# Fitting a nanobody to a tRNA methyltransferase

A leucine on one of the target's helices sits at the heart of this binding site, cupped by a nanobody's framework and CDR3 loop. The target is a tRNA (guanosine(18)-2'-O)-methyltransferase from Bacteroidota. All structures and binding effects described here are computed rather than measured.

Target sequence: MDDRELLDRLGAFITPHKRALFDRLAPQRTRHVTVVLEDLYQAHNASAVLRTCDLLGIQEVHAIEAHNRFTANKEIALGSDKWATVHRYAGPDGALACIGALRASGHRIVATTPHAEAWTPEDVPIDRPIAFCFGTELHGLSDTLLGSCDGTLRIPMHGFTESYNISVSAAIVLYTVMTRLRRSTVAWQPDEATITALKLQWTRAALHDATAIEQRLRTGAP

Starting nanobody: QVQLQESGGGLVQPGGSLRLSCAASGRIFNIIAVSWFRQAPGKEREFVATAEWEDGRTFYADSVQGRFTVSRDNAKNTVYLQMNSLKPEDTAVYYCAILRRLSESLPKLYWGQGTQVTVSS

Predicted complex (target, then binder):
Amino acid sequence: MDDRELLDRLGAFITPHKRALFDRLAPQRTRHVTVVLEDLYQAHNASAVLRTCDLLGIQEVHAIEAHNRFTANKEIALGSDKWATVHRYAGPDGALACIGALRASGHRIVATTPHAEAWTPEDVPIDRPIAFCFGTELHGLSDTLLGSCDGTLRIPMHGFTESYNISVSAAIVLYTVMTRLRRSTVAWQPDEATITALKLQWTRAALHDATAIEQRLRTGAP
Amino acid sequence: QVQLQESGGGLVQPGGSLRLSCAASGRIFNIIAVSWFRQAPGKEREFVATAEWEDGRTFYADSVQGRFTVSRDNAKNTVYLQMNSLKPEDTAVYYCAILRRLSESLPKLYWGQGTQVTVSS
């Protein structure tokens, strides 16, 4: 059973409202822009970034859990964690695993920094898939991740304080970049196979017993 | 239960070539990609090259672009790294790594033991 056929059959188990919502949202998502969150230990920051990504149409988030578990707060995430695709990279090799995954998907890897000569959200190249890395509030990004980045990005700042809160930095960077992307000629929209895969992912997330239903459908049981 | 075995390292003069092999054994499934990393003495392990498992797309670090080529023999579950125009800066232990999807959202790297490449006069 191919994914299109499975989606048609699983779709019968969710409301027409949700099916229509998935149909409307899937073409507006993108894998062209993604984020890397390295060792965020405060759930409110993680949740705020997830919510921002969801609202901007950024489907995928990469969480490196070398020292801290990526945990969302439901009151802040407001369900955005349910629909997102979160890739978790646990253990001491987490940063290398994340780098490997991003290279396999063709992403340019850009580290955010409050210092040094860097791109800005307005001038960072967006012609290729791109991942923005945000580090911990206390220690920034690891040397491992920084060593494999293709460049750095800084939000221009003119205040007495030295940096934004991490979730605010993410919102400024991602909003600016996504606005540029949607105005561009870059092929940021998902293809039909990706749209079908997204709808399947969301349909499964909407069902209480998706695994059991799928098993019955694959064996021909009613 | 995936095991990786690298081979083909050695001593070579600047401008020379080597071909590294990475043989995978065990039950090979749910593979995202096979990658090469390297680690020079006193430095962090760094990305060299990758081959996506399903479609075979390759990507290279800027420092090796045009000199290194990844290829794959599906029948033998073996990935190769052809290294041409080698420079002293390429001296490192080279590691093969398989990126597996343990669940939809849980990718994990599995490492080989590494093979030494030394580029010296």

Numbering runs sequentially along each chain, without an antibody scheme. The leucine is target L96, which meets binder F37, R45, L109 and W111. Its helix continues toward the binder's CDR2, while CDR3 also runs beside a target strand spanning V86 to Y89. Each design makes one substitution in the template, the best design so far, and is compared with it.

## CDR3 at the strand edge

The first design, S105G in CDR3, ranks far worse than the starting nanobody. Binder S105 hydrogen-bonds to the backbone of target V86 and pairs backbone to backbone with target R88. With glycine, no reliable binding pose emerges, perhaps because the loop becomes too flexible to stay aligned with the strand.

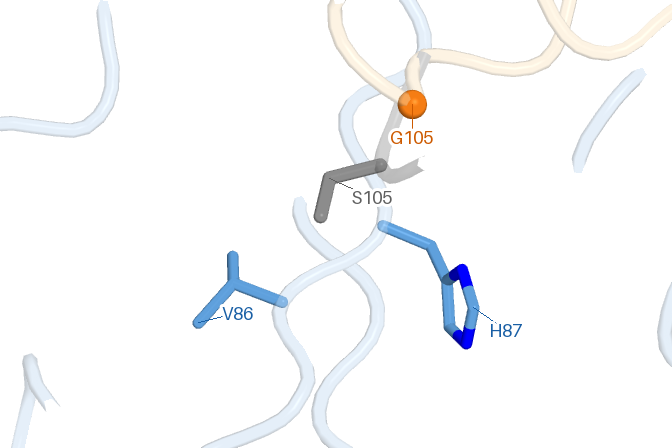
S105G is overlaid on the template's pose near target V86 and H87, with the old side chain in gray, the new residue in orange and the target in blue. Each close-up shows one of several predicted models, with close polar atoms joined by dashes; the text follows the consensus of the predictions, so the two can differ.

Next door, E104G has a negative predicted effect. Binder E104 only grazes target H87, and glycine makes no lasting contact. Binder S105 also loses its hydrogen bond to target V86, suggesting that added flexibility unsettles the neighbor. The template stays unchanged.

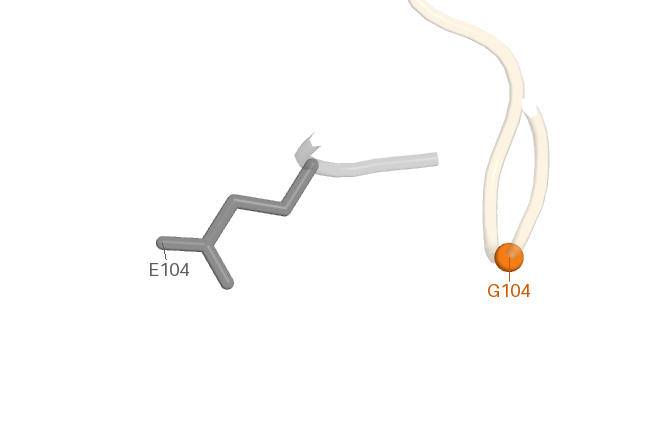
E104G is shown with the template overlaid on the new pose and no target residue close enough to draw.

## The helix face

L109F is strongly disfavored by the calculation. This CDR3 leucine rests against target L96 and A97, and the phenylalanine version cannot be placed with confidence. Both side chains are hydrophobic, so the likely problem is fitting a broad, rigid ring against the helix.

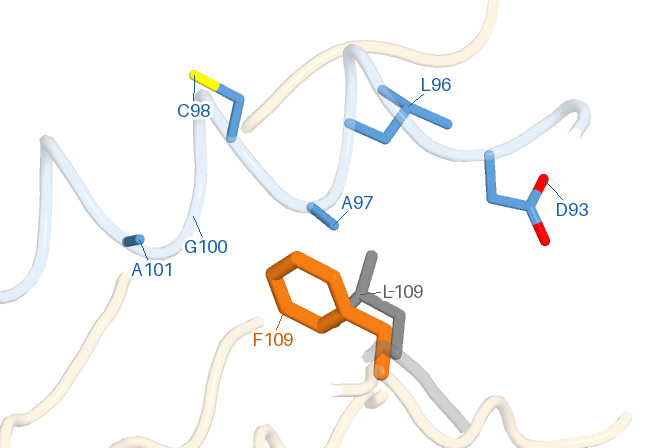
L109F is overlaid on the template's pose beside target D93, L96, A97, C98, G100 and A101.

With L99R, predicted binding is much weaker. Binder L99, also in CDR3, covers target A97 and A101, whereas arginine leaves the complex without a dependable pose. Alanine methyl groups suit a nonpolar partner and probably offer nothing to compensate for burying a charge.

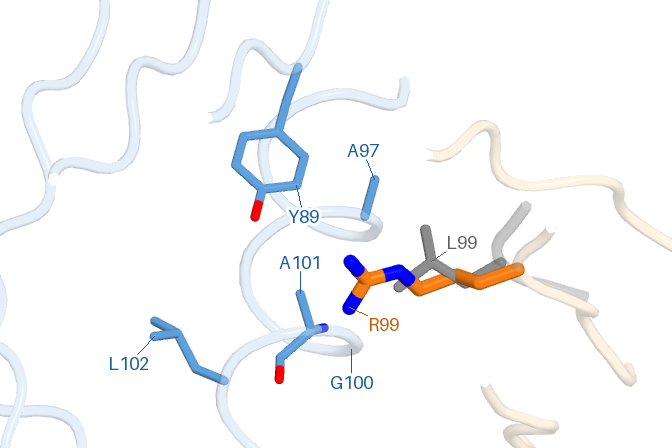
L99R is overlaid on the template's pose beside target Y89, A97, G100, A101 and L102.

In CDR1, A33Y ranks far worse. The binder's alanine just brushes target A104, and with tyrosine the binding arrangement becomes uncertain. A light contact need not mean spare room, and the ring may crowd either the helix or the binder's own loops.

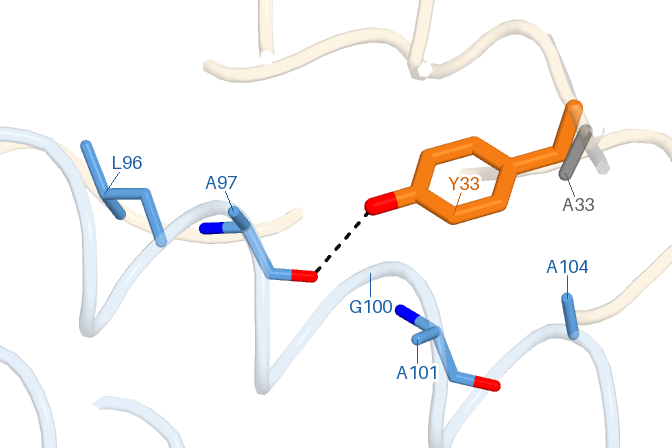
A33Y is shown with target L96, A97, G100, A101 and A104.

Back in CDR3, L99N gives much lower predicted affinity. No convincing pose replaces the one in which leucine lies on target A97 and A101. Asparagine is small and neutral, so arginine's size and charge cannot be the whole story, and polarity is the likelier shared problem. The starting nanobody remains the template.

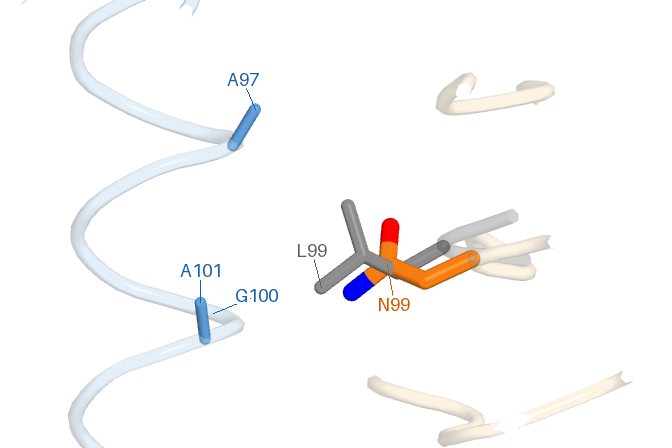
L99N is overlaid on the template's pose beside target A97, G100 and A101.

## CDR3 across strand and helix

S105T ranks far better and becomes the template. Threonine keeps the backbone pairing with target R88 and, in place of serine's hydrogen bond to V86, packs against target V86 and H87. Its extra methyl group adds nonpolar surface. Threonine also branches at the beta carbon, which favors an extended backbone and may steady the loop where glycine loosens it.

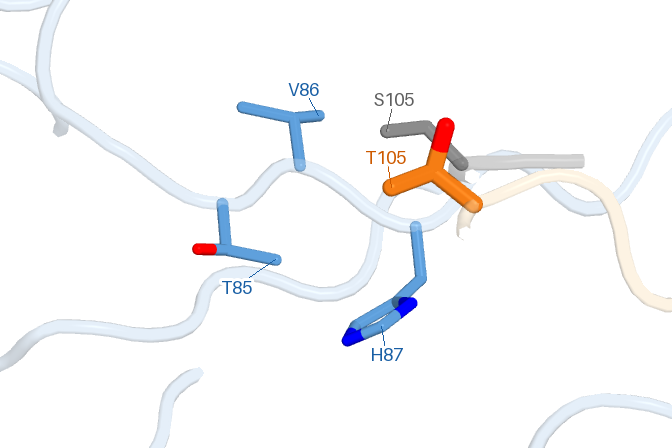
S105T is shown with target T85, V86 and H87.

The predicted effect of L99Q is strongly negative. Again, replacing the leucine over target A97 and A101 leaves no trustworthy pose. Glutamine reaches farther than asparagine but still ends in a polar amide, supporting the idea that this patch needs a hydrocarbon partner.

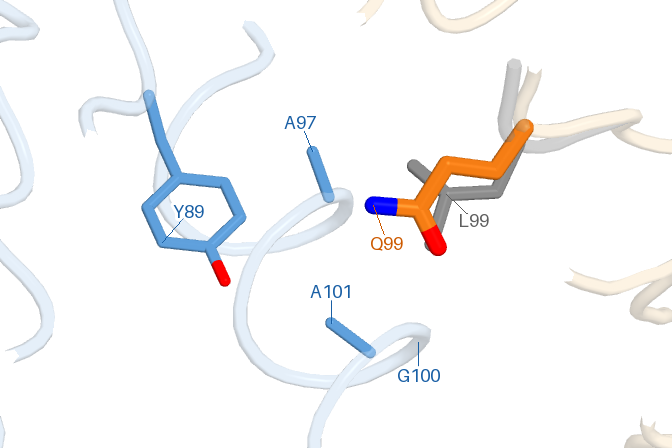
L99Q is overlaid on the template's pose beside target Y89, A97, G100 and A101.

L106D makes predicted binding weaker. Binder L106 lies against target R88, while aspartate hardly reaches it. Opposite charges might seem a natural match, but no salt bridge appears. Arginine also has a hydrocarbon stem, and packing against it may be what leucine contributes.

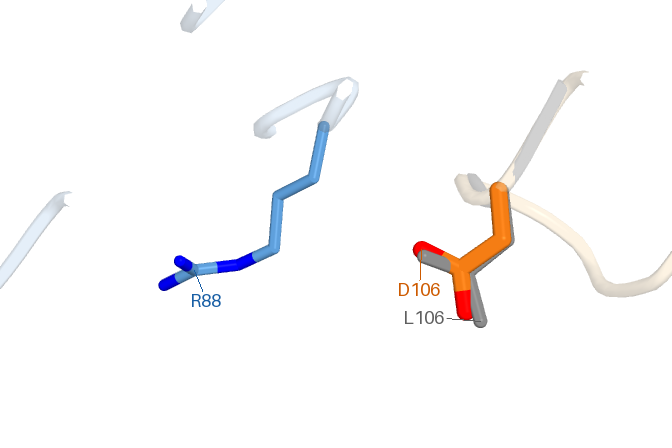
L106D is shown with target R88.

## The CDR loops around the site

D55T in CDR2 leaves the ranking essentially unchanged and is not carried forward. Neither aspartate nor threonine makes a persistent contact with the target, which plausibly explains why removing the charge matters so little.

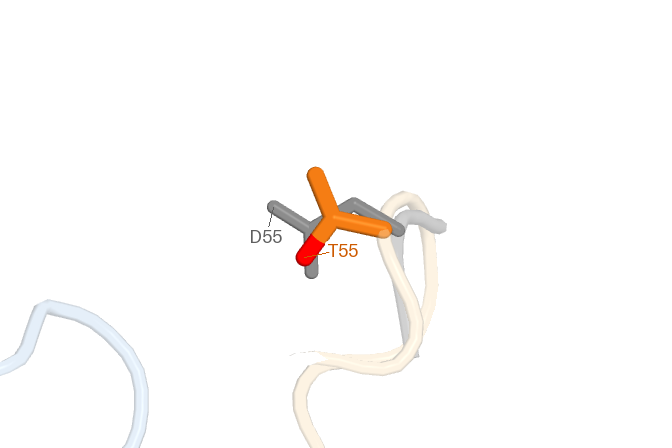
D55T is shown with no target residue close enough to draw.

The calculation heavily disfavors T105D. The binder's threonine packs against target V86 and H87 and pairs with the backbone of R88, but aspartate retains only a glancing contact with V86. Like glycine, aspartate is a poor strand former, so backbone preference could account for every substitution tried here. The template keeps T105.

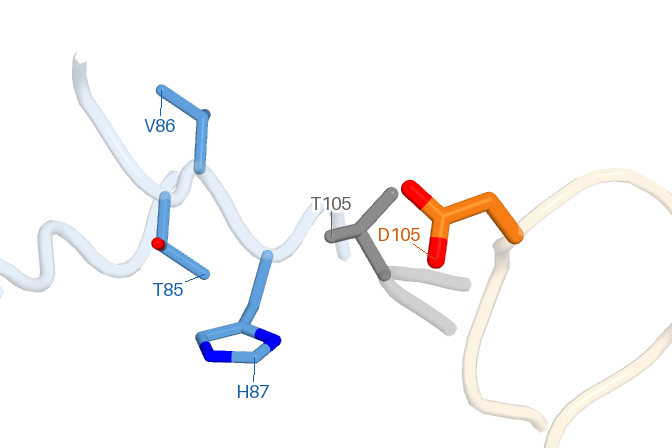
T105D is shown with target T85, V86 and H87.

For A33L, predicted affinity is far lower. Alanine's faint contact with target A104 gives way to a complex with no well-defined pose. Since aliphatic leucine fares as aromatic tyrosine does, bulk is the probable obstacle at this CDR1 position.

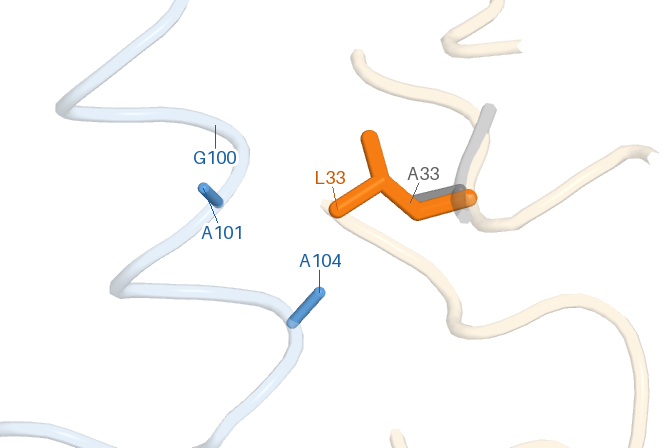
A33L is overlaid on the template's pose beside target G100, A101 and A104.

P107I has a positive predicted effect and joins T105 in the template. Before the substitution, this CDR3 proline rests on target Y89. Isoleucine packs against both H87 and Y89 and forms a backbone hydrogen bond with target R88. Proline lacks a backbone NH, so replacing it plausibly lets the strand pairing extend.

Contacts shift elsewhere too. Binder R101 gains a hydrogen bond to target H87 and binder T105 now packs against target R88, while binder E44 loses its packing on target T144. The benefit may therefore involve more than the isoleucine's own contacts.

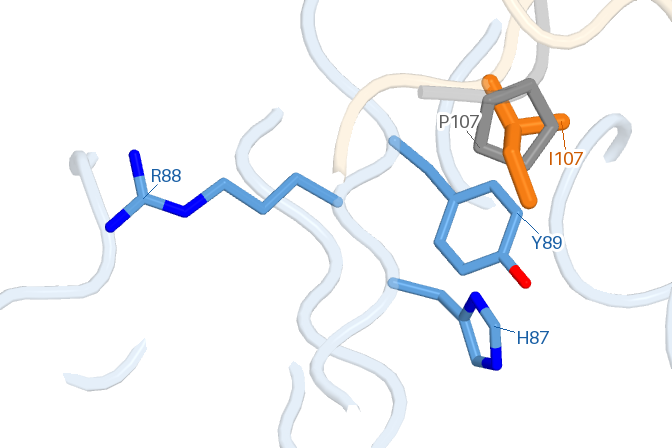
P107I is shown with target H87, R88 and Y89.

With E52V in CDR2, predicted binding is stronger, and the substitution is kept. Both side chains pack against target A104, so the contacts alone do not explain the gain. One possibility is that valine covers the alanine without the cost of pulling water away from a carboxylate.

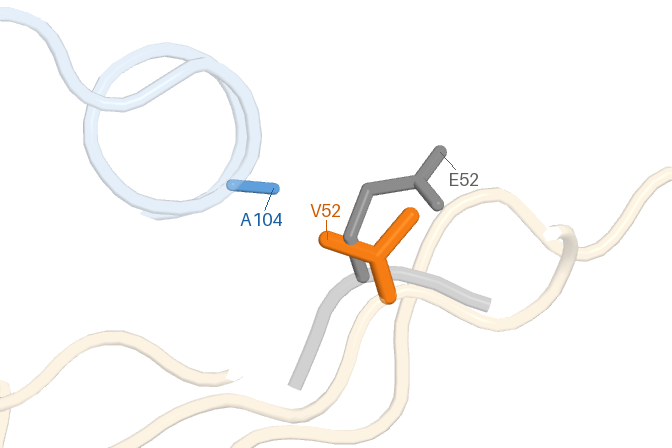
E52V is shown with target A104.

## The whole interface

The best design combines E52V, S105T and P107I. It ranks far better than the starting nanobody, and its interface is predicted with confidence.

Final nanobody: QVQLQESGGGLVQPGGSLRLSCAASGRIFNIIAVSWFRQAPGKEREFVATAVWEDGRTFYADSVQGRFTVSRDNAKNTVYLQMNSLKPEDTAVYYCAILRRLSETLIKLYWGQGTQVTVSS

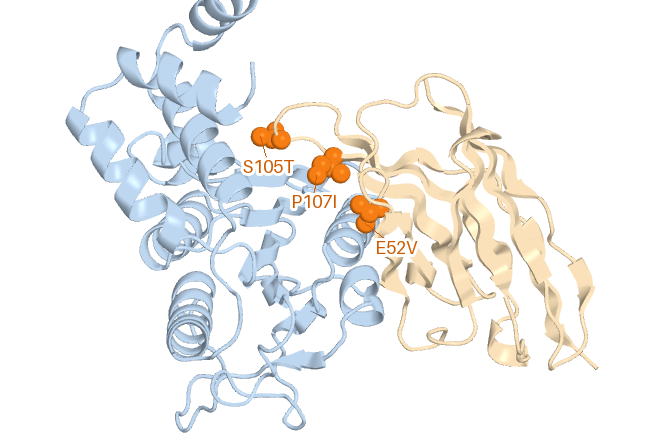
The final complex is shown with the target in pale blue, the binder in pale orange and the side chains from E52V, S105T and P107I as orange spheres.

Along the target's strand, the predictions favor a CDR3 that pairs with the backbone of R88 and packs against the side chains around it. That means beta-branched residues at binder positions 105 and 107, threonine and isoleucine respectively, with leucine between them. Glycine at 104 or 105 and aspartate at 105 or 106 are disfavored.

Along the helix, they favor nonpolar side chains of modest size: binder L109 on target L96 and A97, binder L99 on target A97 and A101, and binder V52 on target A104. Binder F37, R45 and W111 also surround target L96, and binder F47, T50 and F59 meet target R103, though these positions remain untested. The choices to avoid on this face, according to the calculation, are a polar or charged residue at binder position 99, phenylalanine at 109 and a bulky replacement for the alanine at 33.